The target was prephenate dehydrogenase from Pseudomonadota.

Target sequence: MHDSVIDRLNDTLKELYHQAIDADKKLAALRAKGQAKFSAVLREDSDFITHADHFMPYVAELAEELELLSSSSEAEYQALLTRMVHKIQLLATTLGQFMRLD

Starting minibinder: MSRSDLSPAERREIRALIAELRRLLSQRELDIEAAVSVVRRIAAIYPDPNEVFMYLMDAAERAGGGDSFKKAYRVLAAFRRSRRRAALARRNQ

Structure prediction before any mutation:
């Protein structure tokens, strides 16, 4: 029904998963040196239900949402997709900004 | 809480469970109840939710094929739904 969009989102999530592995390693190293003290990597007013001090839990939320999207009704699909794309964009931007920090 | 806290027996069990998960994700038809059962057993030994997700995703990547990640997402969703129901039931008693 919307298989090509779902496949593209799946590819994006694979990329985010790998990026989150690297980001969480960097974050753990910074915390070991006392150089990262924030309790959440995204603002609480984001569309994410997750509030975590590292990136992987946010990828897991998106993975769960991809399953919801793939099983959604036609009435629900567009709203779920729009929200999911905004969340992906936020997470990807935040990961990119974080990985550029030294 | 870390991997260094696991006994040799627990490490062997985790390795066997990950191998079983990889096998289930490789099958043409996903036996979702079996896969959720394996994930639940991993979570019982190694309860950090990030490690459970990472093991599931690693198993999906090693299983190969374009559908393995979609199957892993279905397993994840089912596992998390089950955990939310259990937590809610405990609070409502």
């Amino acid at each position: 029904m919307h298989d090509s969009v779902i496949d593209r989102l799946n590819d994006t999530l694979k990329e985010l998963y790998h990026q989150a592995i690297d980001a969480d390693k960097k974050l753990a190293a910074l915390r070991a040196k006392g150089q990262a003290k924030f309790s959440a990597v995204l603002r609480e007013d984001s569309d994410f239900i997750t509030h975590a001090d590292h990136f992987m839990p946010y990828v897991a939320e998106l993975a769960e949402e991809l399953e919801l999207l793939s099983s959604s009704s036609e009435a629900e699909y567009q709203a779920l997709l729009t929200r999911m794309v905004h969340k992906i964009q936020l997470l990807a931007t935040t990961l990119g900004q974080f990985m550029r920090l030294d | 809480m870390s991997r260094s806290d696991l006994s040799p027996a627990e490490r062997r069990e985790i390795r066997a469970l990950i191998a079983e998960l990889r096998r289930l994700l490789s099958q043409r038809e996903l036996d979702i109840e079996a896969a959720v059962s394996v994930v639940r057993r991993i979570a019982a030994i190694y309860p950090d939710p990030n490690e459970v997700f990472m093991y599931l995703m690693d198993a999906a990547e090693r299983a190969g094929g374009g559908d393995s990640f979609k199957k892993a997402y279905r397993v994840l969703a089912a596992f998390r739904r089950s955990r939310r129901r259990a937590a809610l039931a405990r609070r409502n008693q």

Every structure and binding outcome described here came from computational prediction, and none was measured.

The first candidate swapped R to W at position 84, in the binder's fourth helix. Once this was introduced, the predicted interaction with the target weakened. R84 had formed a salt bridge with the target's E64, which a neutral tryptophan cannot replace. The complex could not be modelled with confidence, and the starting design remained the running best.

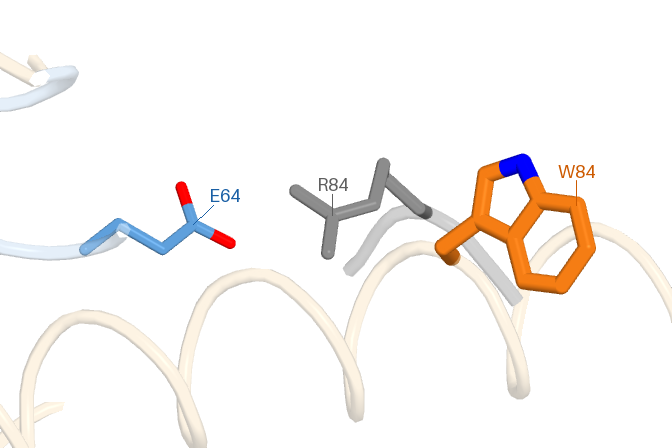
R to W at position 84 near target E64, overlaid on the earlier pose, with the old side chain gray, the new one orange and target residues blue. Each close-up shows one of several predicted models, with close polar atoms joined by dashes; the text goes by what most predictions agree on, which may be fewer bonds.

When M to F at position 54 was applied, in the binder's third helix, predicted binding fell sharply. M54 had rested against the target's M56, while the variant had no reliable placement. A flexible methionine may fit this spot in a way that a rigid ring cannot.

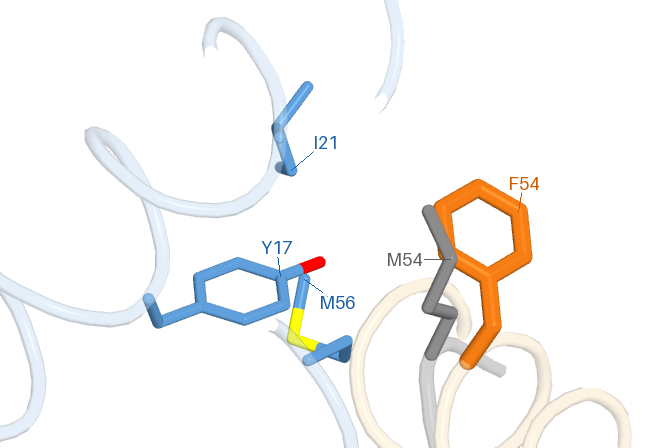
M to F at position 54, with target Y17, I21 and M56.

The form with L to F at position 76, in the fourth helix, was predicted to perform better than the running best. Leucine had only grazed the target's A60, A63 and E64, whereas phenylalanine settled against A60 and E64. The larger ring probably filled space left open over the small alanine. Elsewhere, binder E61 gained packing with target H18 and binder K70 with target N10, while binder N50 lost its hydrogen bond to target H54. This became the running best.

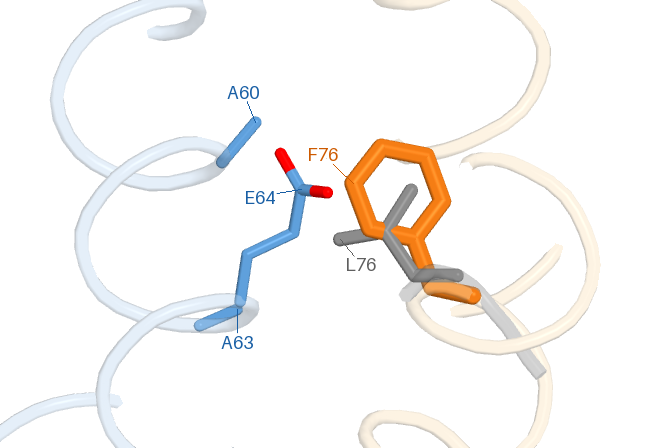
L to F at position 76, with target A60, A63 and E64.

Once D to F at position 58 was introduced in the third helix, the modelled interaction weakened. Both side chains merely brushed the target's Y17, so the contacts did not explain the decline.

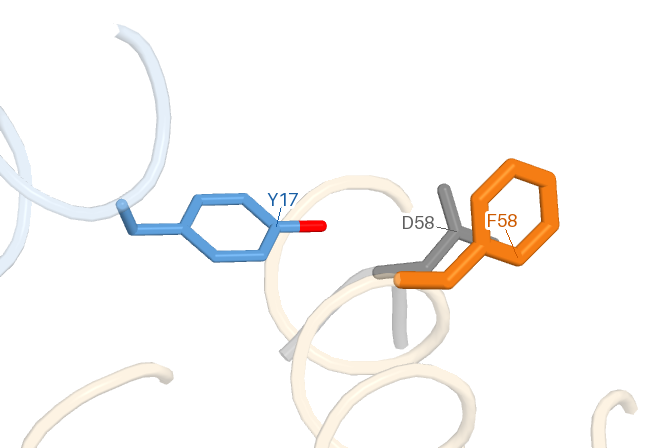
D to F at position 58, with target Y17.

The next candidate combined M to K at position 1, N to L at position 50, K to R at position 70 and A to K at position 77. With these applied, expected binding dropped steeply, and no dependable complex emerged. Binder M1 had made no lasting contact, but N50 had touched target P57, K70 had paired with target D7, and A77 had sat against target E67. This candidate alone could not assign blame among the swaps.

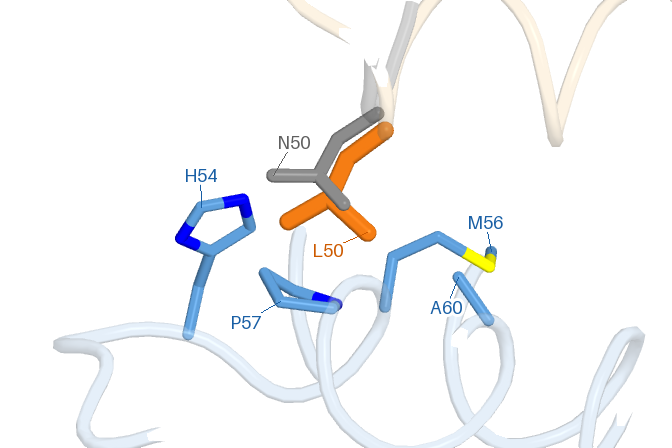
N to L at position 50, overlaid on the earlier pose, with target H54, M56, P57 and A60.

The form carrying D to W at position 58, K to F at position 70, F to R at position 76 and R to N at position 80 performed far worse than the running best in prediction. Its placement was uncertain. The swaps removed the charges that had paired K70 with target D7 and R80 with target E64, and replaced the ring lying over target A60. Any of these could have mattered, as could the added bulk near target Y17.

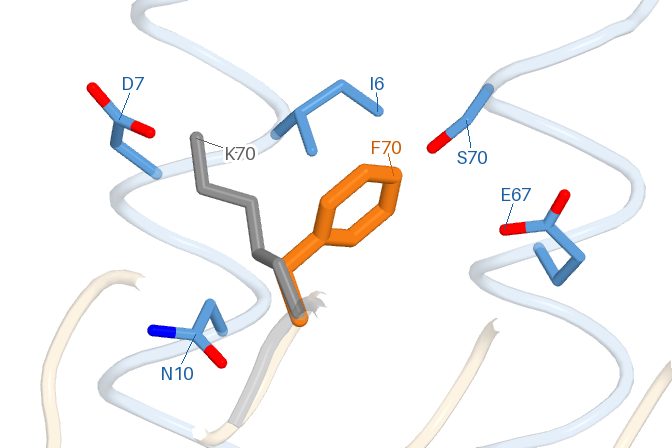
K to F at position 70, overlaid on the earlier pose, with target residues including D7, N10 and E67.

Once E to Y at position 61 was introduced in the third helix, the predicted interaction weakened greatly. Glutamate had both hydrogen bonded to the target's H18 and leaned against it. Tyrosine can also hydrogen bond, but its different reach and lack of charge probably suited the histidine poorly. The model found no convincing arrangement for the pair of proteins.

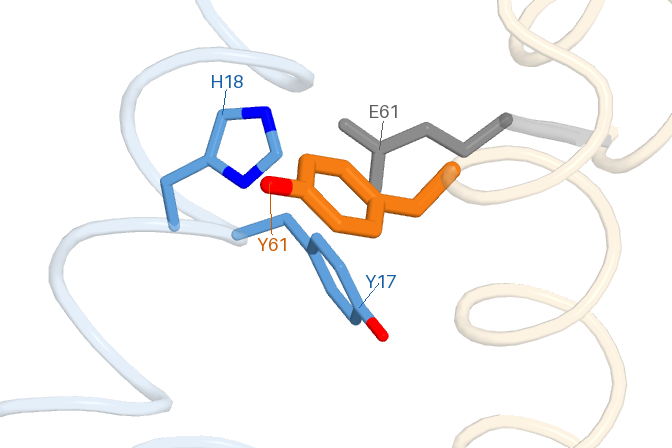
E to Y at position 61, with target Y17 and H18.

When R to Y at position 84 was applied, computed binding weakened. The salt bridge to the target's E64 disappeared, and tyrosine found no consistent partner, although binder F69 gained contact with target Y17. Together with the tryptophan result, this suggested that the position needed arginine's positive charge and reach.

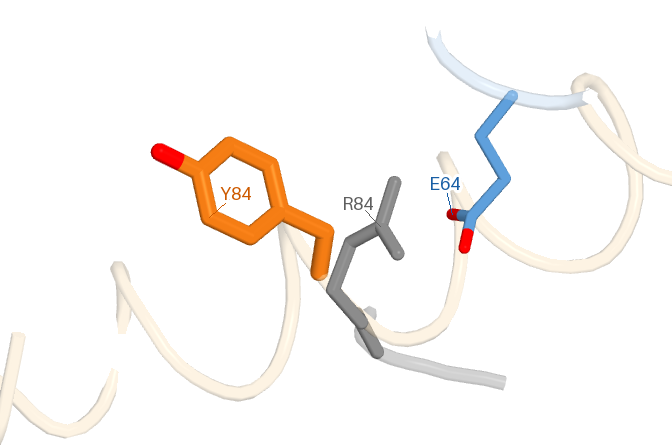
R to Y at position 84, with target E64.

The form with N to L at position 50, in the third helix, was predicted to do worse than the running best. Asparagine had lain against the target's P57, and leucine kept that contact while extending to target H54 and M56. The broader contact brought no benefit, and the cause of the decline was unclear.

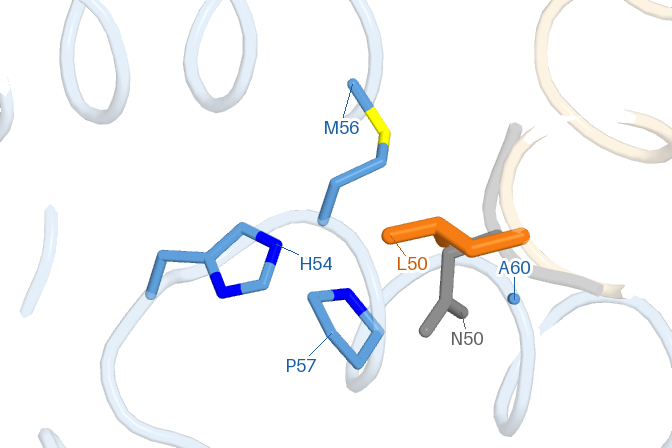
N to L at position 50, with target H54, M56, P57 and A60.

Once E to S at position 61 was introduced, the modelled interaction became much weaker. Serine lost the hold on the target's H18, presumably because it was too short, and a new contact between binder F69 and target Y17 did not compensate. With both a large and a small hydroxyl side chain faring badly, glutamate's length and carboxylate appeared important.

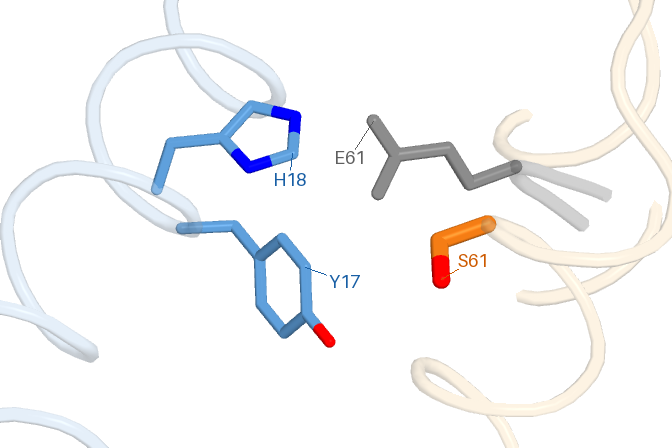
E to S at position 61, with target Y17 and H18.

Another candidate joined E to K at position 61, F to L at position 69, Y to F at position 73 and A to L at position 77. With these applied, predicted binding deteriorated badly, leaving no trustworthy pose. The swaps reversed the charge facing target H18, shrank the side chain against target K14, removed the hydroxyl bonded to target N10 and added bulk at target E67. Losing E61 was a plausible contributor, given the earlier results, but no swap was isolated.

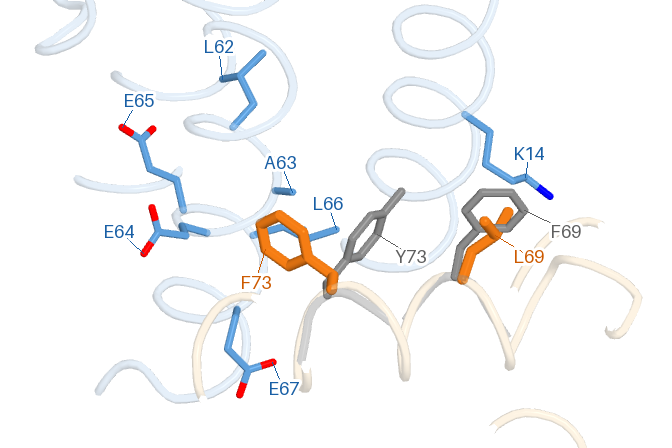
Y to F at position 73 and F to L at position 69, overlaid on the earlier pose, with target residues including K14, A63, L66 and E67.

The form with only A to K at position 77, in the fourth helix, was predicted to perform far worse than the running best. Alanine had sat directly against the target's E67. Lysine might seem a natural partner for that glutamate, yet the complex could not be placed reliably, perhaps because the helices ran too close for a long side chain. This swap could have been enough to account for the decline of the earlier combination that included it.

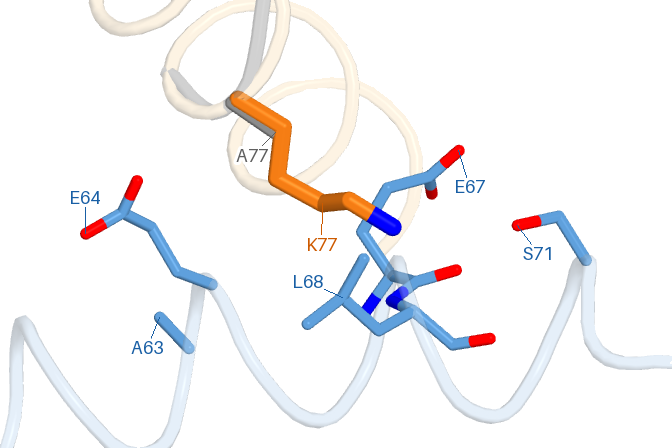
A to K at position 77, overlaid on the earlier pose, with target residues including A63, E64 and E67.

Once F to Y at position 69 was introduced in the fourth helix, the computed interaction weakened. Either ring lay against the target's K14, but with tyrosine present, binder E61 lost its packing with target H18. The added hydroxyl may have disturbed that neighbouring contact.

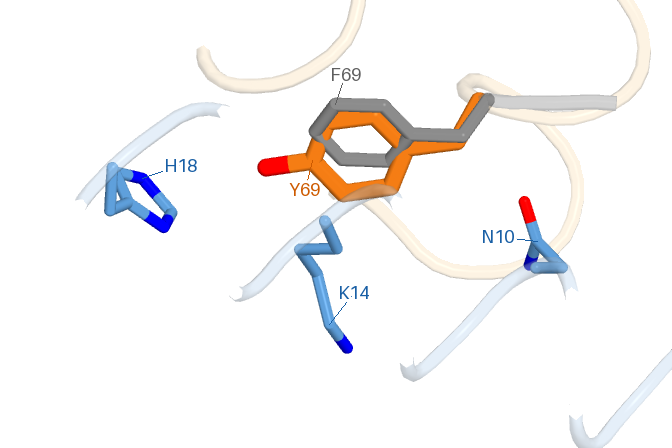
F to Y at position 69, with target N10, K14 and H18.

A further candidate brought together F to T at position 53, M to E at position 54, E to L at position 61 and R to T at position 84. When these were applied, expected binding fell heavily, and the binder's position was unresolved. F53 had covered the target's M56, V59, A60 and A63, with M54 also meeting M56, so polar replacements probably suited this hydrophobic patch poorly. The partners of target H18 and E64 changed too, leaving individual effects inseparable.

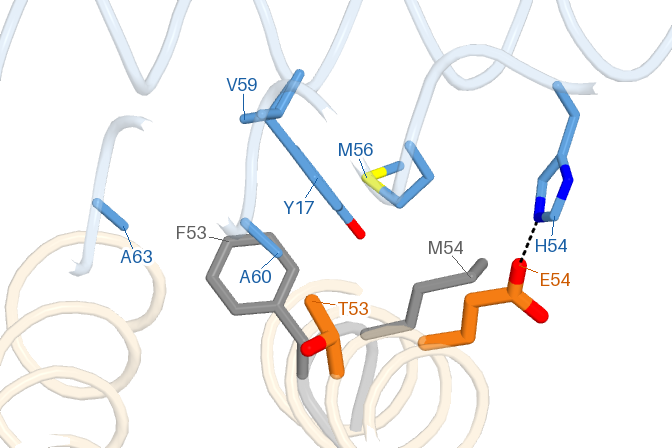
F to T at position 53 and M to E at position 54, with target residues including M56, V59, A60 and A63.

The form with Y to I at position 73, in the fourth helix, was predicted to outperform the running best. Tyrosine had hydrogen bonded to the target's N10 and pressed against N10, L13, A63 and L66. Isoleucine kept only L13 and A63, while binder F69 gained target Y17, as it had in some weaker candidates. The hydrogen bond thus seemed dispensable, and a compact hydrophobic side chain may have let the helices fit together more comfortably. This became the running best.

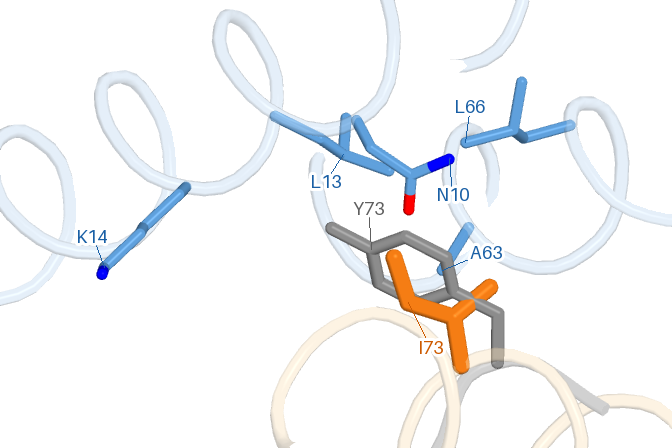
Y to I at position 73, with target N10, L13, K14, A63 and L66.

Once I to V at position 18 was introduced in the binder's first helix, the predicted interaction persisted about unaltered. Neither side chain engaged the target consistently, and the swap was not kept.

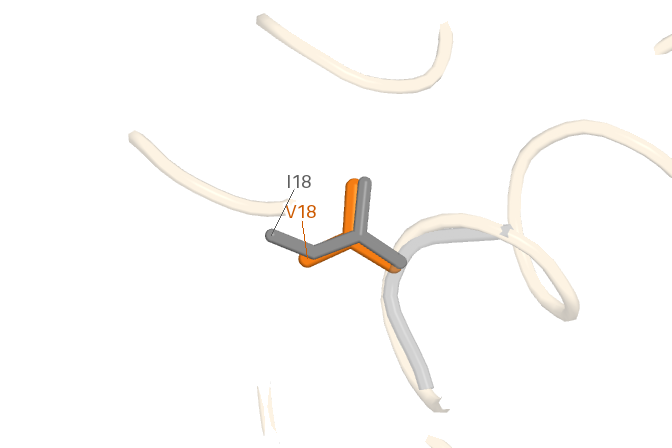
I to V at position 18, with no target residue near enough to draw.

The following candidate combined M to P at position 1, N to A at position 50, M to A at position 57 and D to Q at position 58. When these were applied, predicted binding strengthened. Binder P1 made no stable contact, A50 still met target P57, A57 still met target Y17, and Q58 only skimmed Y17. Binder E61 gained packing against Y17, possibly because the smaller A57 left room, though no single swap could be credited. All four were carried forward.

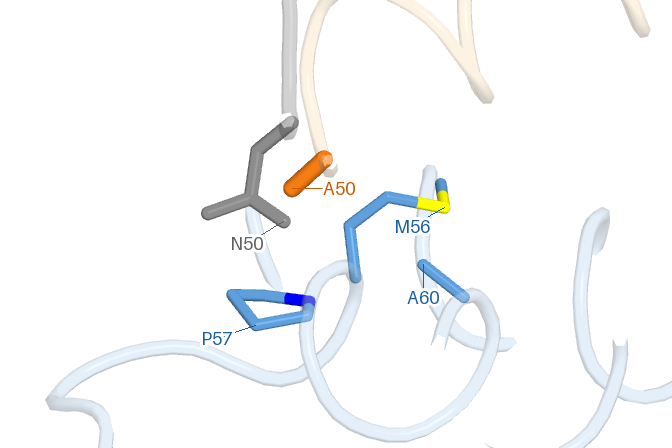
N to A at position 50, with target M56, P57 and A60.

That candidate was the best overall, with a confidently modelled interface and far better predicted binding than the start. It carried P1, A50, A57, Q58, I73 and F76.

Final sequence: PSRSDLSPAERREIRALIAELRRLLSQRELDIEAAVSVVRRIAAIYPDPAEVFMYLAQAAERAGGGDSFKKAIRVFAAFRRSRRRAALARRNQ

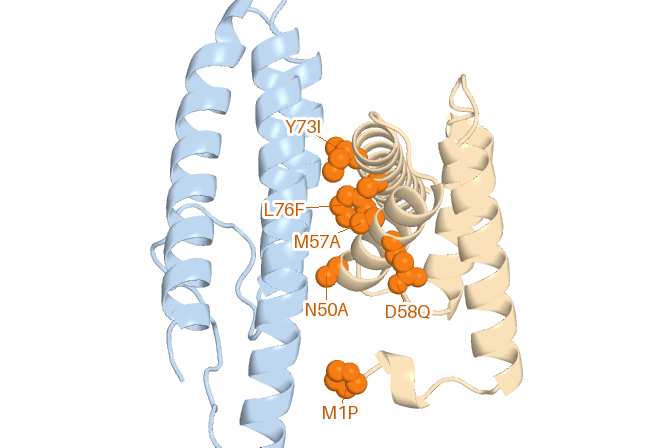
The final complex, with the target pale blue, the binder pale orange and side chains that differ from the start as orange spheres.

On this helical face of the target, the predictions favored hydrophobic packing supported by charged side chains on the binder's third and fourth helices. Binder F53 and M54 covered the patch around target M56, F76 lay over target A60, A63 and E64, and the compact I73 met target A63. Binder F69 lay along target L13, K14 and Y17. Among polar contacts, the evidence was clearest for binder E61 at target H18 and binder R84 at target E64. Binder K70 and R80 kept salt bridges to target D7 and E64, but were never changed alone.

The predictions also favored a small side chain at binder position 77, while alanines at 50 and 57 had support only as part of a combination. They disfavored lysine at 77, leucine at 50, phenylalanine at 54 or 58, a hydroxyl on the ring at 69, and giving up the charged side chains at 61 or 84. Of the single swaps that added bulk, only the one at position 76 improved predicted binding.